Designing a nanobody against the Amygdalobacter HPr protein

The target is the putative phosphocarrier protein HPr from Amygdalobacter: MVQKVVKFHCHANEQMKLVANLIQKASGYQSHISLETNGRKANCKSLLGMMSLGMQDDCEITITCDGADENEAIEDLVGYLSK

The starting nanobody, numbered sequentially rather than by an antibody scheme: QVQLQESGGGLVQAGGSLRVSCAASGRTSGIILYAWFRQAPGKEREFLAAMLSDGSTTYGDSVRGRFTISRDYAKNSVDLQLDGLRPEDTAVYYCAALGILRIGGRNIYPVYWGQGTQVTVSS

Backbone model:
Amino acid sequence: MVQKVVKFHCHANEQMKLVANLIQKASGYQSHISLETNGRKANCKSLLGMMSLGMQDDCEITITCDGADENEAIEDLVGYLSK
Amino acid sequence: QVQLQESGGGLVQAGGSLRVSCAASGRTSGIILYAWFRQAPGKEREFLAAMLSDGSTTYGDSVRGRFTISRDYAKNSVDLQLDGLRPEDTAVYYCAALGILRIGGRNIYPVYWGQGTQVTVSS
């Protein structure tokens, strides 16, 4: 299991597209992947969970990856979410 | 492509209720999620509720228990019932849809927005 914190930057009008892209990236990995922010946690492969997470500007997001490809997964997701 | 049109906004007193509706037209077969957002003047757009094509739903924290997303099959619309309205609920309410297109084994996720409907809650 690996975990990293990323400062999230997303314009409000881009939230749905960001969620879709994260799900697509996460679904390419075997690891279980979760995001946590604002006291809420969501499975990164779940559209409903990710929509409810509230990923807006100025949030810190904790990414947790657990599985055989966890190191590749967390590097890819952190890179995508970072400026 | 897909066009979304909101209706049902208006003026209501605090404690009152409104139902806003989202009608979708065009190539709607690829839509996998409908969502409602709102935006008050000077604030960021806020997520309110979403409904997947299988009928499952989720809600934003600020409106949980007061707003209900549902499908109206007679009107072919996705509705948001706004109960227990407060002056801070005053905003433009937007319908959004997330689609899926499969191109060469890859998924593309287009997003569609309506033009919004004004909800004004007086004290």
């Amino acid at each position: 299991m690996v975990q990293k914190v990323v400062k999230f930057h997303c314009h409000a009008n881009e939230q749905m597209k960001l969620v879709a892209n994260l799900i697509q990236k996460a679904s390419g990995y075997q690891s279980h992947i979760s995001l946590e922010t604002n006291g809420r946690k969501a499975n990164c492969k779940s559209l409903l969970g990710m929509m409810s997470l509230g990923m807006q500007d100025d949030c810190e997001i904790t990414i947790t990856c657990d599985g055989a490809d966890e190191n590749e997964a967390i590097e890819d997701l952190v890179g995508y979410l970072s400026k | 492509q897909v066009q979304l049109q909101e209706s049902g906004g208006g003026l209501v007193q605090a404690g009152g209720s409104l139902r806003v509706s989202c009608a979708a037209s065009g190539r709607t077969s690829g839509i996998i999620l409908y969502a409602w957002f709102r935006q008050a003047p000077g604030k960021e757009r806020e997520f309110l509720a979403a409904m997947l094509s299988d009928g499952s739903t989720t809600y934003g924290d600020s409106v949980r228990g007061r707003f209900t997303i549902s499908r109206d099959y007679a009107k072919n619309s996705v509705d948001l019932q706004l109960d227990g309205l407060r002056p801070e609920d005053t905003a433009v309410y937007y319908c959004a849809a997330l689609g899926i297109l499969r191109i060469g084994g890859r998924n593309i996720y287009p997003v569609y927005w309506g033009q919004g409907t004004q909800v004004t809650v007086s004290s």

The structures and effects described here all come from computation, and none has been checked by experiment.

Q: Round 1 makes the change T58I in the binder's CDR2. What happens to predicted binding?

A: It goes down. T58 rests against the target's L48 and S52, whereas the isoleucine variant has no reliable pose. Both side chains branch near the backbone, so the added bulk or the missing hydroxyl may be responsible. The starting design remains the running best.

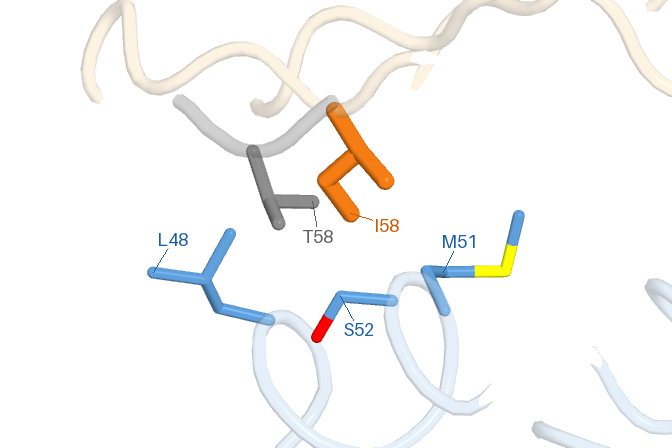
T58I beside the target's L48, M51 and S52, with the old side chain in gray, the new one in orange and target residues in blue. Dashes in these pictures mark polar contacts in a single prediction; some don't hold up in repeat predictions, and the text doesn't count them.

Q: Round 2 combines A96V and V111N, both in CDR3. How does the pair fare?

A: The variant is predicted to bind more weakly and is dropped. The binder's A96 touches the target's M16, and its V111 touches M16 and K17. After the changes, the model cannot place the binder with confidence. Valine might crowd M16, or asparagine might suit it poorly, but the two effects cannot be separated.

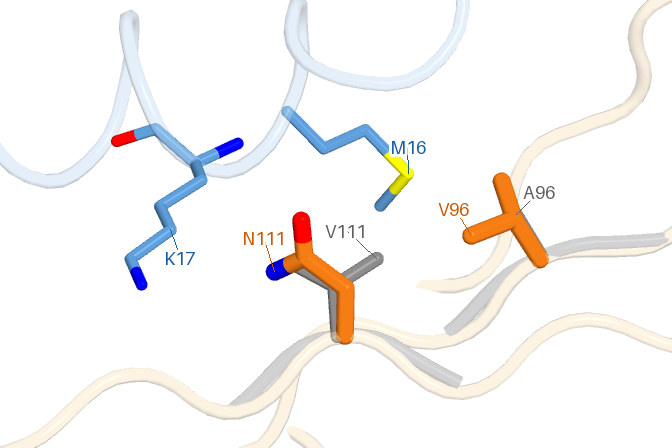
A96V and V111N, laid onto the earlier design's pose, with the target's M16 and K17.

Q: What does the calculation make of S56G, in CDR2, in round 3?

A: It favors the change, and this design becomes the running best. Serine and glycine alike only graze the target's L48, so the contacts do not explain the gain. Glycine allows more backbone shapes, which could help the loop in this particular design.

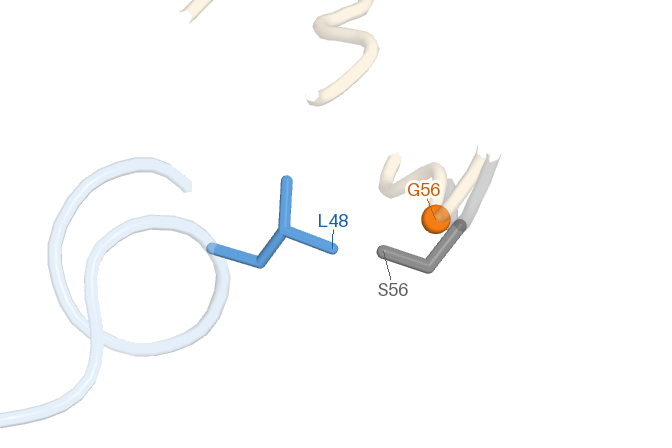
S56G near the target's L48.

Q: Round 4 tries G56L at the same position. What is the result?

A: Predicted affinity is much lower, so G56 stays. The glycine sits at the fringe of the target's L48, and with leucine there is no dependable pose. Although two leucines can pack well together, this spot may lack room for a large side chain, or the loop may not tolerate one.

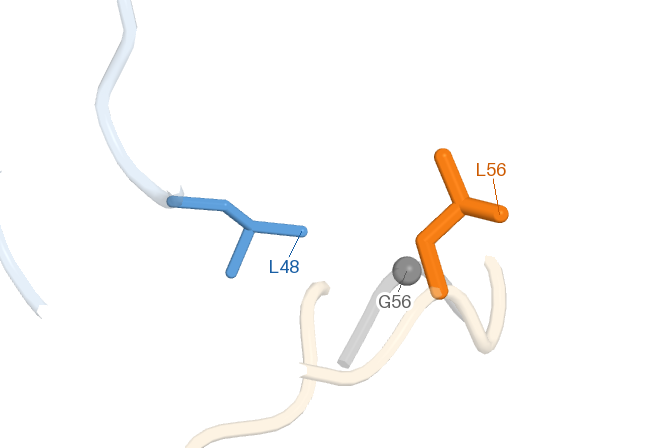
G56L near the target's L48.

Q: In round 5, the binder's CDR3 receives Y109Q. Which way does computed binding move?

A: It falls sharply, and tyrosine is kept. Y109 lies against A20 and Q24 on a target helix, while the glutamine variant finds no convincing pose. Glutamine can form hydrogen bonds, but it lacks the broad, rigid ring that probably makes this contact work.

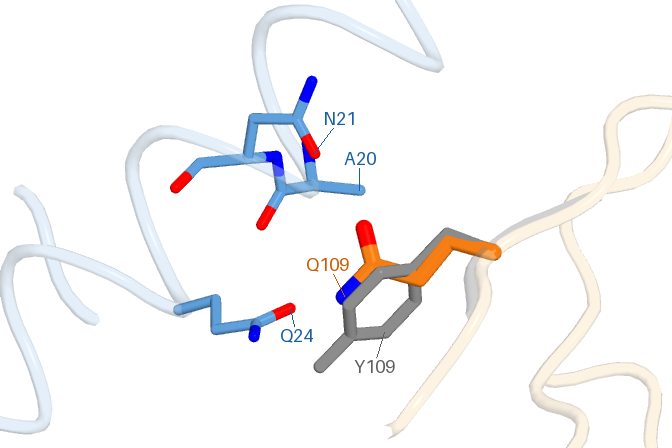
Y109Q, laid onto the earlier design's pose, with the target's A20, N21 and Q24.

Q: Round 6 introduces A35W in CDR1. How does it compare with the running best?

A: It is predicted to bind far more weakly and is set aside. The binder's A35 only brushes the target's M16, and with tryptophan the complex can no longer be modelled confidently. A light contact need not mean an empty pocket, and the large ring probably does not fit.

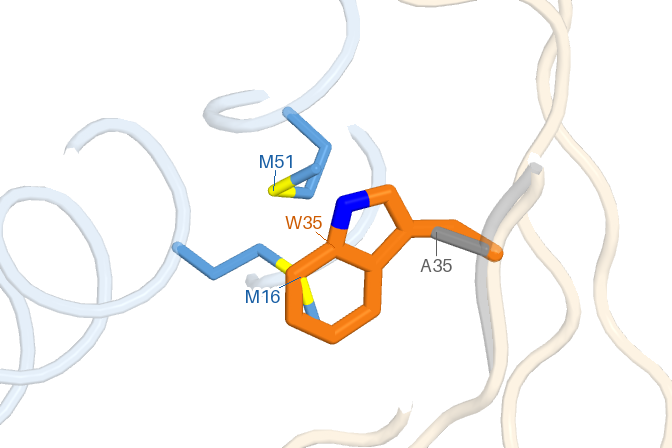
A35W, laid onto the earlier design's pose, with the target's M16 and M51.

Q: Round 7 makes the CDR3 change Y109F. What is predicted?

A: Computed binding goes up, and F109 joins G56 in the running best. Phenylalanine keeps the tyrosine's contacts with the target's A20 and Q24, and the binder's N107 gains a hydrogen bond to Q24. The ring seems to be the useful part, and removing its hydroxyl may let the neighboring loop settle better.

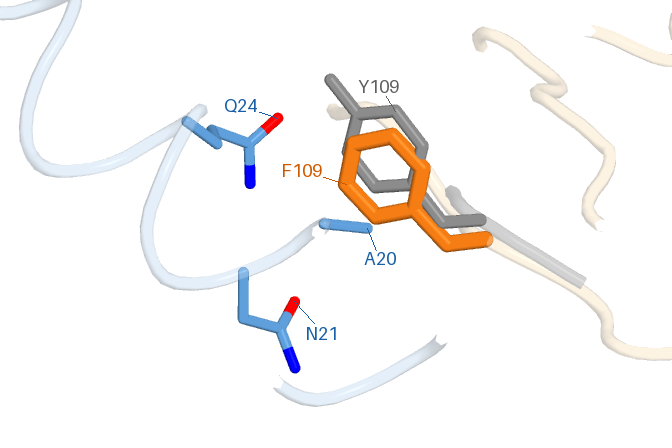
Y109F with the target's A20, N21 and Q24.

Q: What follows from F109S in round 8?

A: The change is strongly disfavored by the calculation, so F109 remains. The phenylalanine covers the target's A20 and Q24, but the serine variant has no trustworthy pose. A short polar side chain presumably leaves this stretch of helix uncovered.

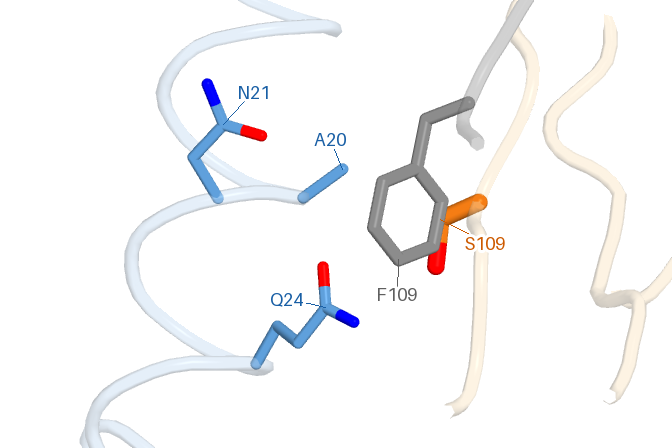
F109S with the target's A20, N21 and Q24.

Q: And how does F109L do in round 9?

A: Predicted affinity is far lower, and the running best is unchanged. The ring's packing against the target's A20 and Q24 again gives way to an uncertain pose. Leucine is hydrophobic too, so that property alone seems insufficient. Of the side chains tried here, only the aromatic ones support a confident complex, which points to a need for a flat ring.

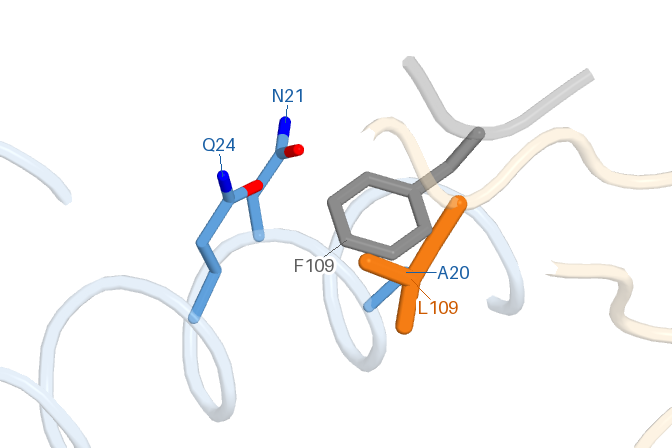
F109L with the target's A20, N21 and Q24.

Q: Round 10 pairs S29F in CDR1 with L52E in CDR2. What is their joint effect?

A: The pair is predicted to be beneficial, and both changes are carried forward. Binder position 29 has no steady target contact before or after. The binder's E52 lies against the target's L47 and L48 just as its leucine did, perhaps through the carbon stem of the glutamate.

Elsewhere, the binder's L33, A35 and F109 gain packing with the target's M51, M16 and N21, respectively, while its I32, F37 and W113 lose packing with L47, A12 and M16. This shift may underlie the gain, but neither change can be credited alone.

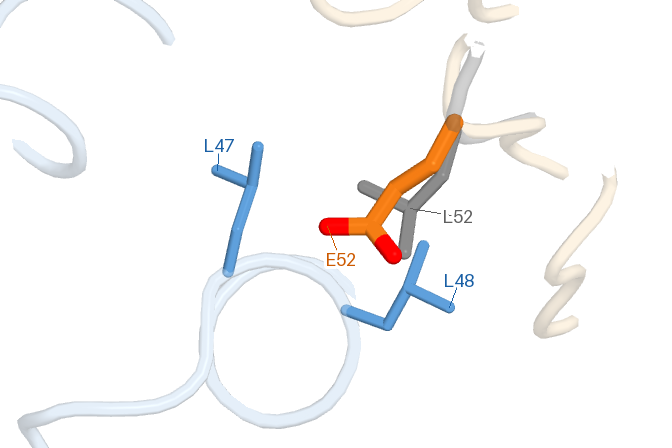
L52E with the target's L47 and L48.

Q: Round 11 tests I32T in CDR1. How does the variant fare?

A: It is predicted to bind much more weakly, so I32 is retained. Both residues make only a glancing contact with the target's L47, yet the binder's framework residue D61 loses its packing against the target's R40. The local contacts do not account for so large a drop. Isoleucine may help hold CDR1 in shape.

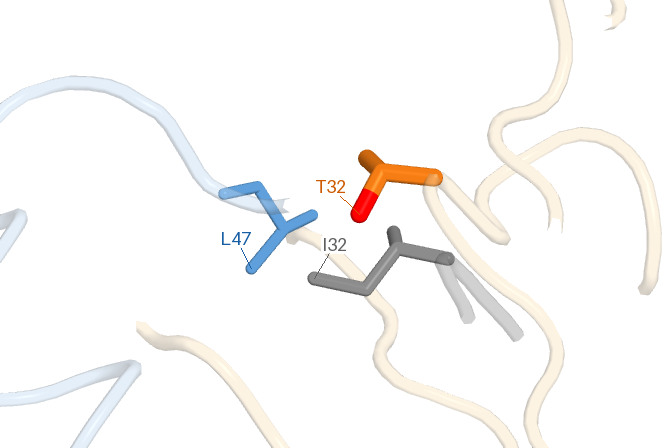
I32T near the target's L47.

Q: What does L98G, in CDR3, do in round 12?

A: Computed binding goes down steeply, and the change is discarded. The binder's L98 nestles against the target's M16 and A20, and the glycine variant cannot be placed reliably. Removing the side chain probably leaves a hollow at this hydrophobic patch and may also loosen the loop.

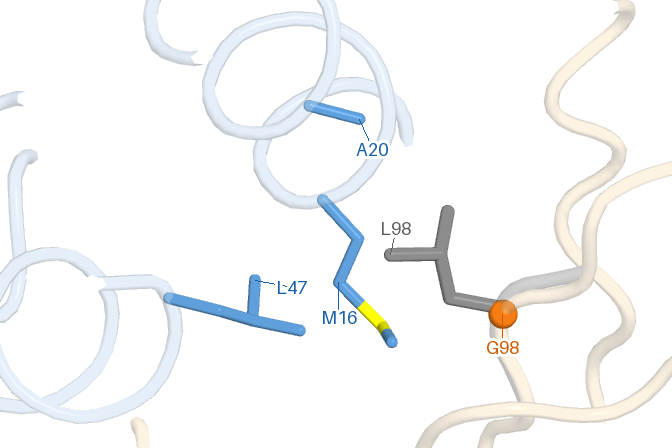
L98G, laid onto the earlier design's pose, with the target's M16, A20 and L47.

Q: Round 13 makes the CDR1 change A35S. What is the outcome?

A: It is predicted to be neutral, and the running best keeps A35. Alanine now packs against the target's M16, whereas serine only skims M16 and M51. Taken with the tryptophan result, this suggests that small size matters more here than polarity.

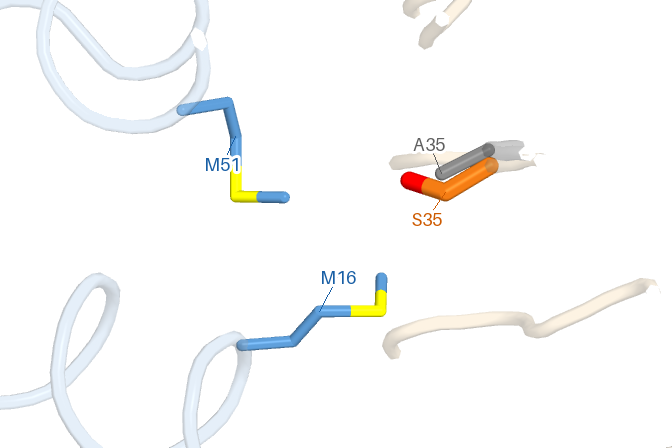
A35S with the target's M16 and M51.

Q: Round 14 applies G56S, restoring the original CDR2 residue. What happens?

A: Predicted affinity is about the same, and G56 stays. Either residue makes only faint contact with the target's L48. The advantage of glycine in round 3 does not reappear, so it may depend on the rest of the sequence. The steadier lesson is that both small residues are tolerated, while leucine is not.

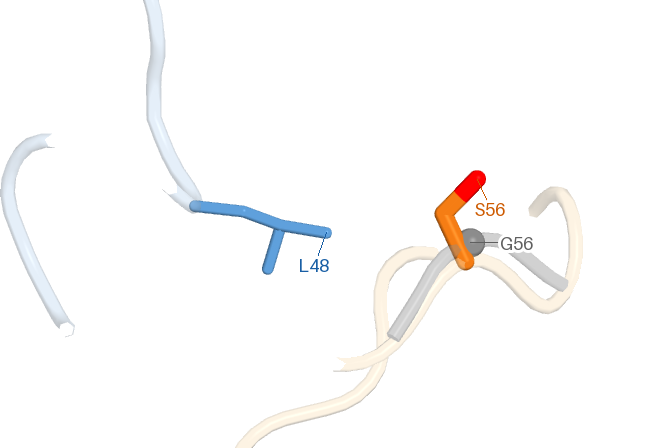
G56S near the target's L48.

Q: In round 15, CDR3 receives V111S. How does predicted affinity respond?

A: It is higher, and the variant becomes the running best. Valine touches the target's M16 and K17, while serine keeps only K17. The binder's W113 regains packing with M16 as its A35 loses it, and its framework R45 now touches the target's A12 and forms a backbone hydrogen bond with the target's Q56.

The smaller side chain may let the framework settle closer. Asparagine, tried here in round 2, is larger than serine and came with A96V, so that result does not rule out a polar residue.

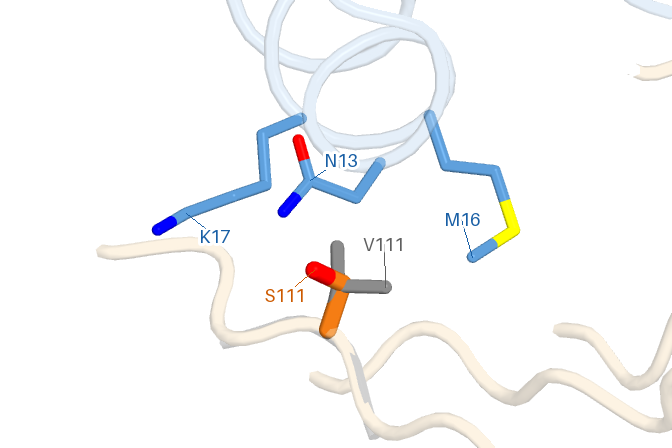
V111S with the target's N13, M16 and K17.

Q: Round 16 tries T58P in CDR2. How is it judged?

A: The calculation strongly disfavors it, so T58 is kept. Proline still touches the target's L48 but loses S52. The binder also gives up the packing of L33 on the target's M51, that of D61 on R40, and the hydrogen bond from R45 to Q56. Proline may distort the backbone and, like isoleucine, it lacks the hydroxyl that could suit the target's S52.

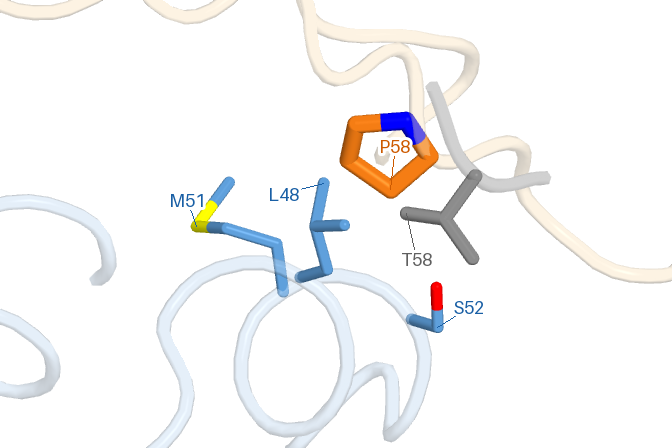
T58P with the target's L48, M51 and S52.

Q: Round 17 makes the CDR3 change L98I. What does the model predict?

A: The variant is predicted to bind far more weakly, and L98 stays. Leucine at this stage touches the target's M16, while isoleucine reaches V19 and L47 as well. The binder's I32, A35 and F37 also gain packing with the target's L47, M16 and Q15, respectively.

However, the binder's R45 loses its hydrogen bond to Q56, its F47 leaves the target's S52, and its D61 no longer packs against R40. Branching nearer the backbone may shift the whole binder, gaining local contacts at the expense of framework ones.

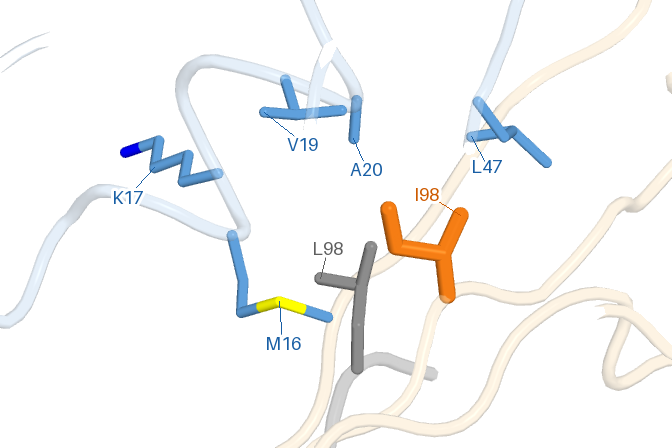
L98I with the target's M16, K17, V19, A20 and L47.

The best design overall comes from round 15 and carries S29F, L52E, S56G, Y109F and V111S. It is predicted to bind far more tightly than the start, with a confidently modelled interface.

Its sequence is: QVQLQESGGGLVQAGGSLRVSCAASGRTFGIILYAWFRQAPGKEREFLAAMESDGGTTYGDSVRGRFTISRDYAKNSVDLQLDGLRPEDTAVYYCAALGILRIGGRNIFPSYWGQGTQVTVSS

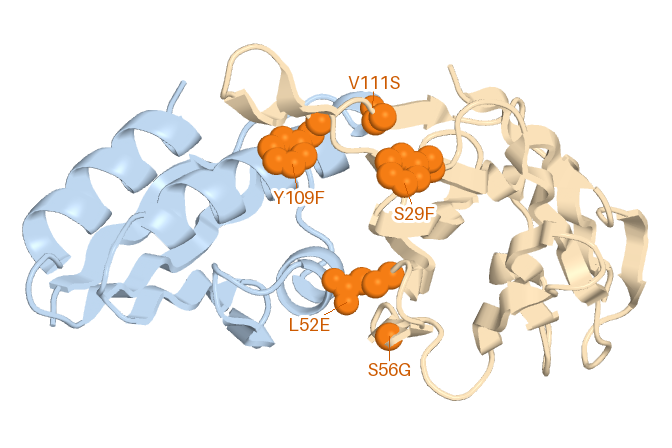
The whole final complex, with the target in pale blue, the binder in pale orange and the side chains that differ from the start as orange spheres.

For this target, the predictions favor a binder that covers two helical patches. On the first, the binder's F37, A96, L98 and W113 surround the target's M16, and W113 also hydrogen bonds to the backbone of N13. Leucine is preferred at binder position 98, and a small serine at 111 suits the spot beside the target's K17. Position 109 calls for an aromatic ring, phenylalanine rather than tyrosine, over the target's A20, N21 and Q24, with the binder's N107 hydrogen bonding to Q24.

On the second patch, the binder's L33, F47, E52 and T58 cover the target's L47, L48, M51 and S52. Threonine is the favored residue at 58, while the glutamate at 52 is supported only together with F29. In the framework, the binder's D61 forms a salt bridge with the target's R40, and its R45 reaches A12 and Q56.

The predictions argue against bulky residues at binder positions 35 and 56, non-aromatic ones at 109, isoleucine or proline at 58, glycine or isoleucine at 98, and threonine at 32. They also disfavor A96V combined with V111N.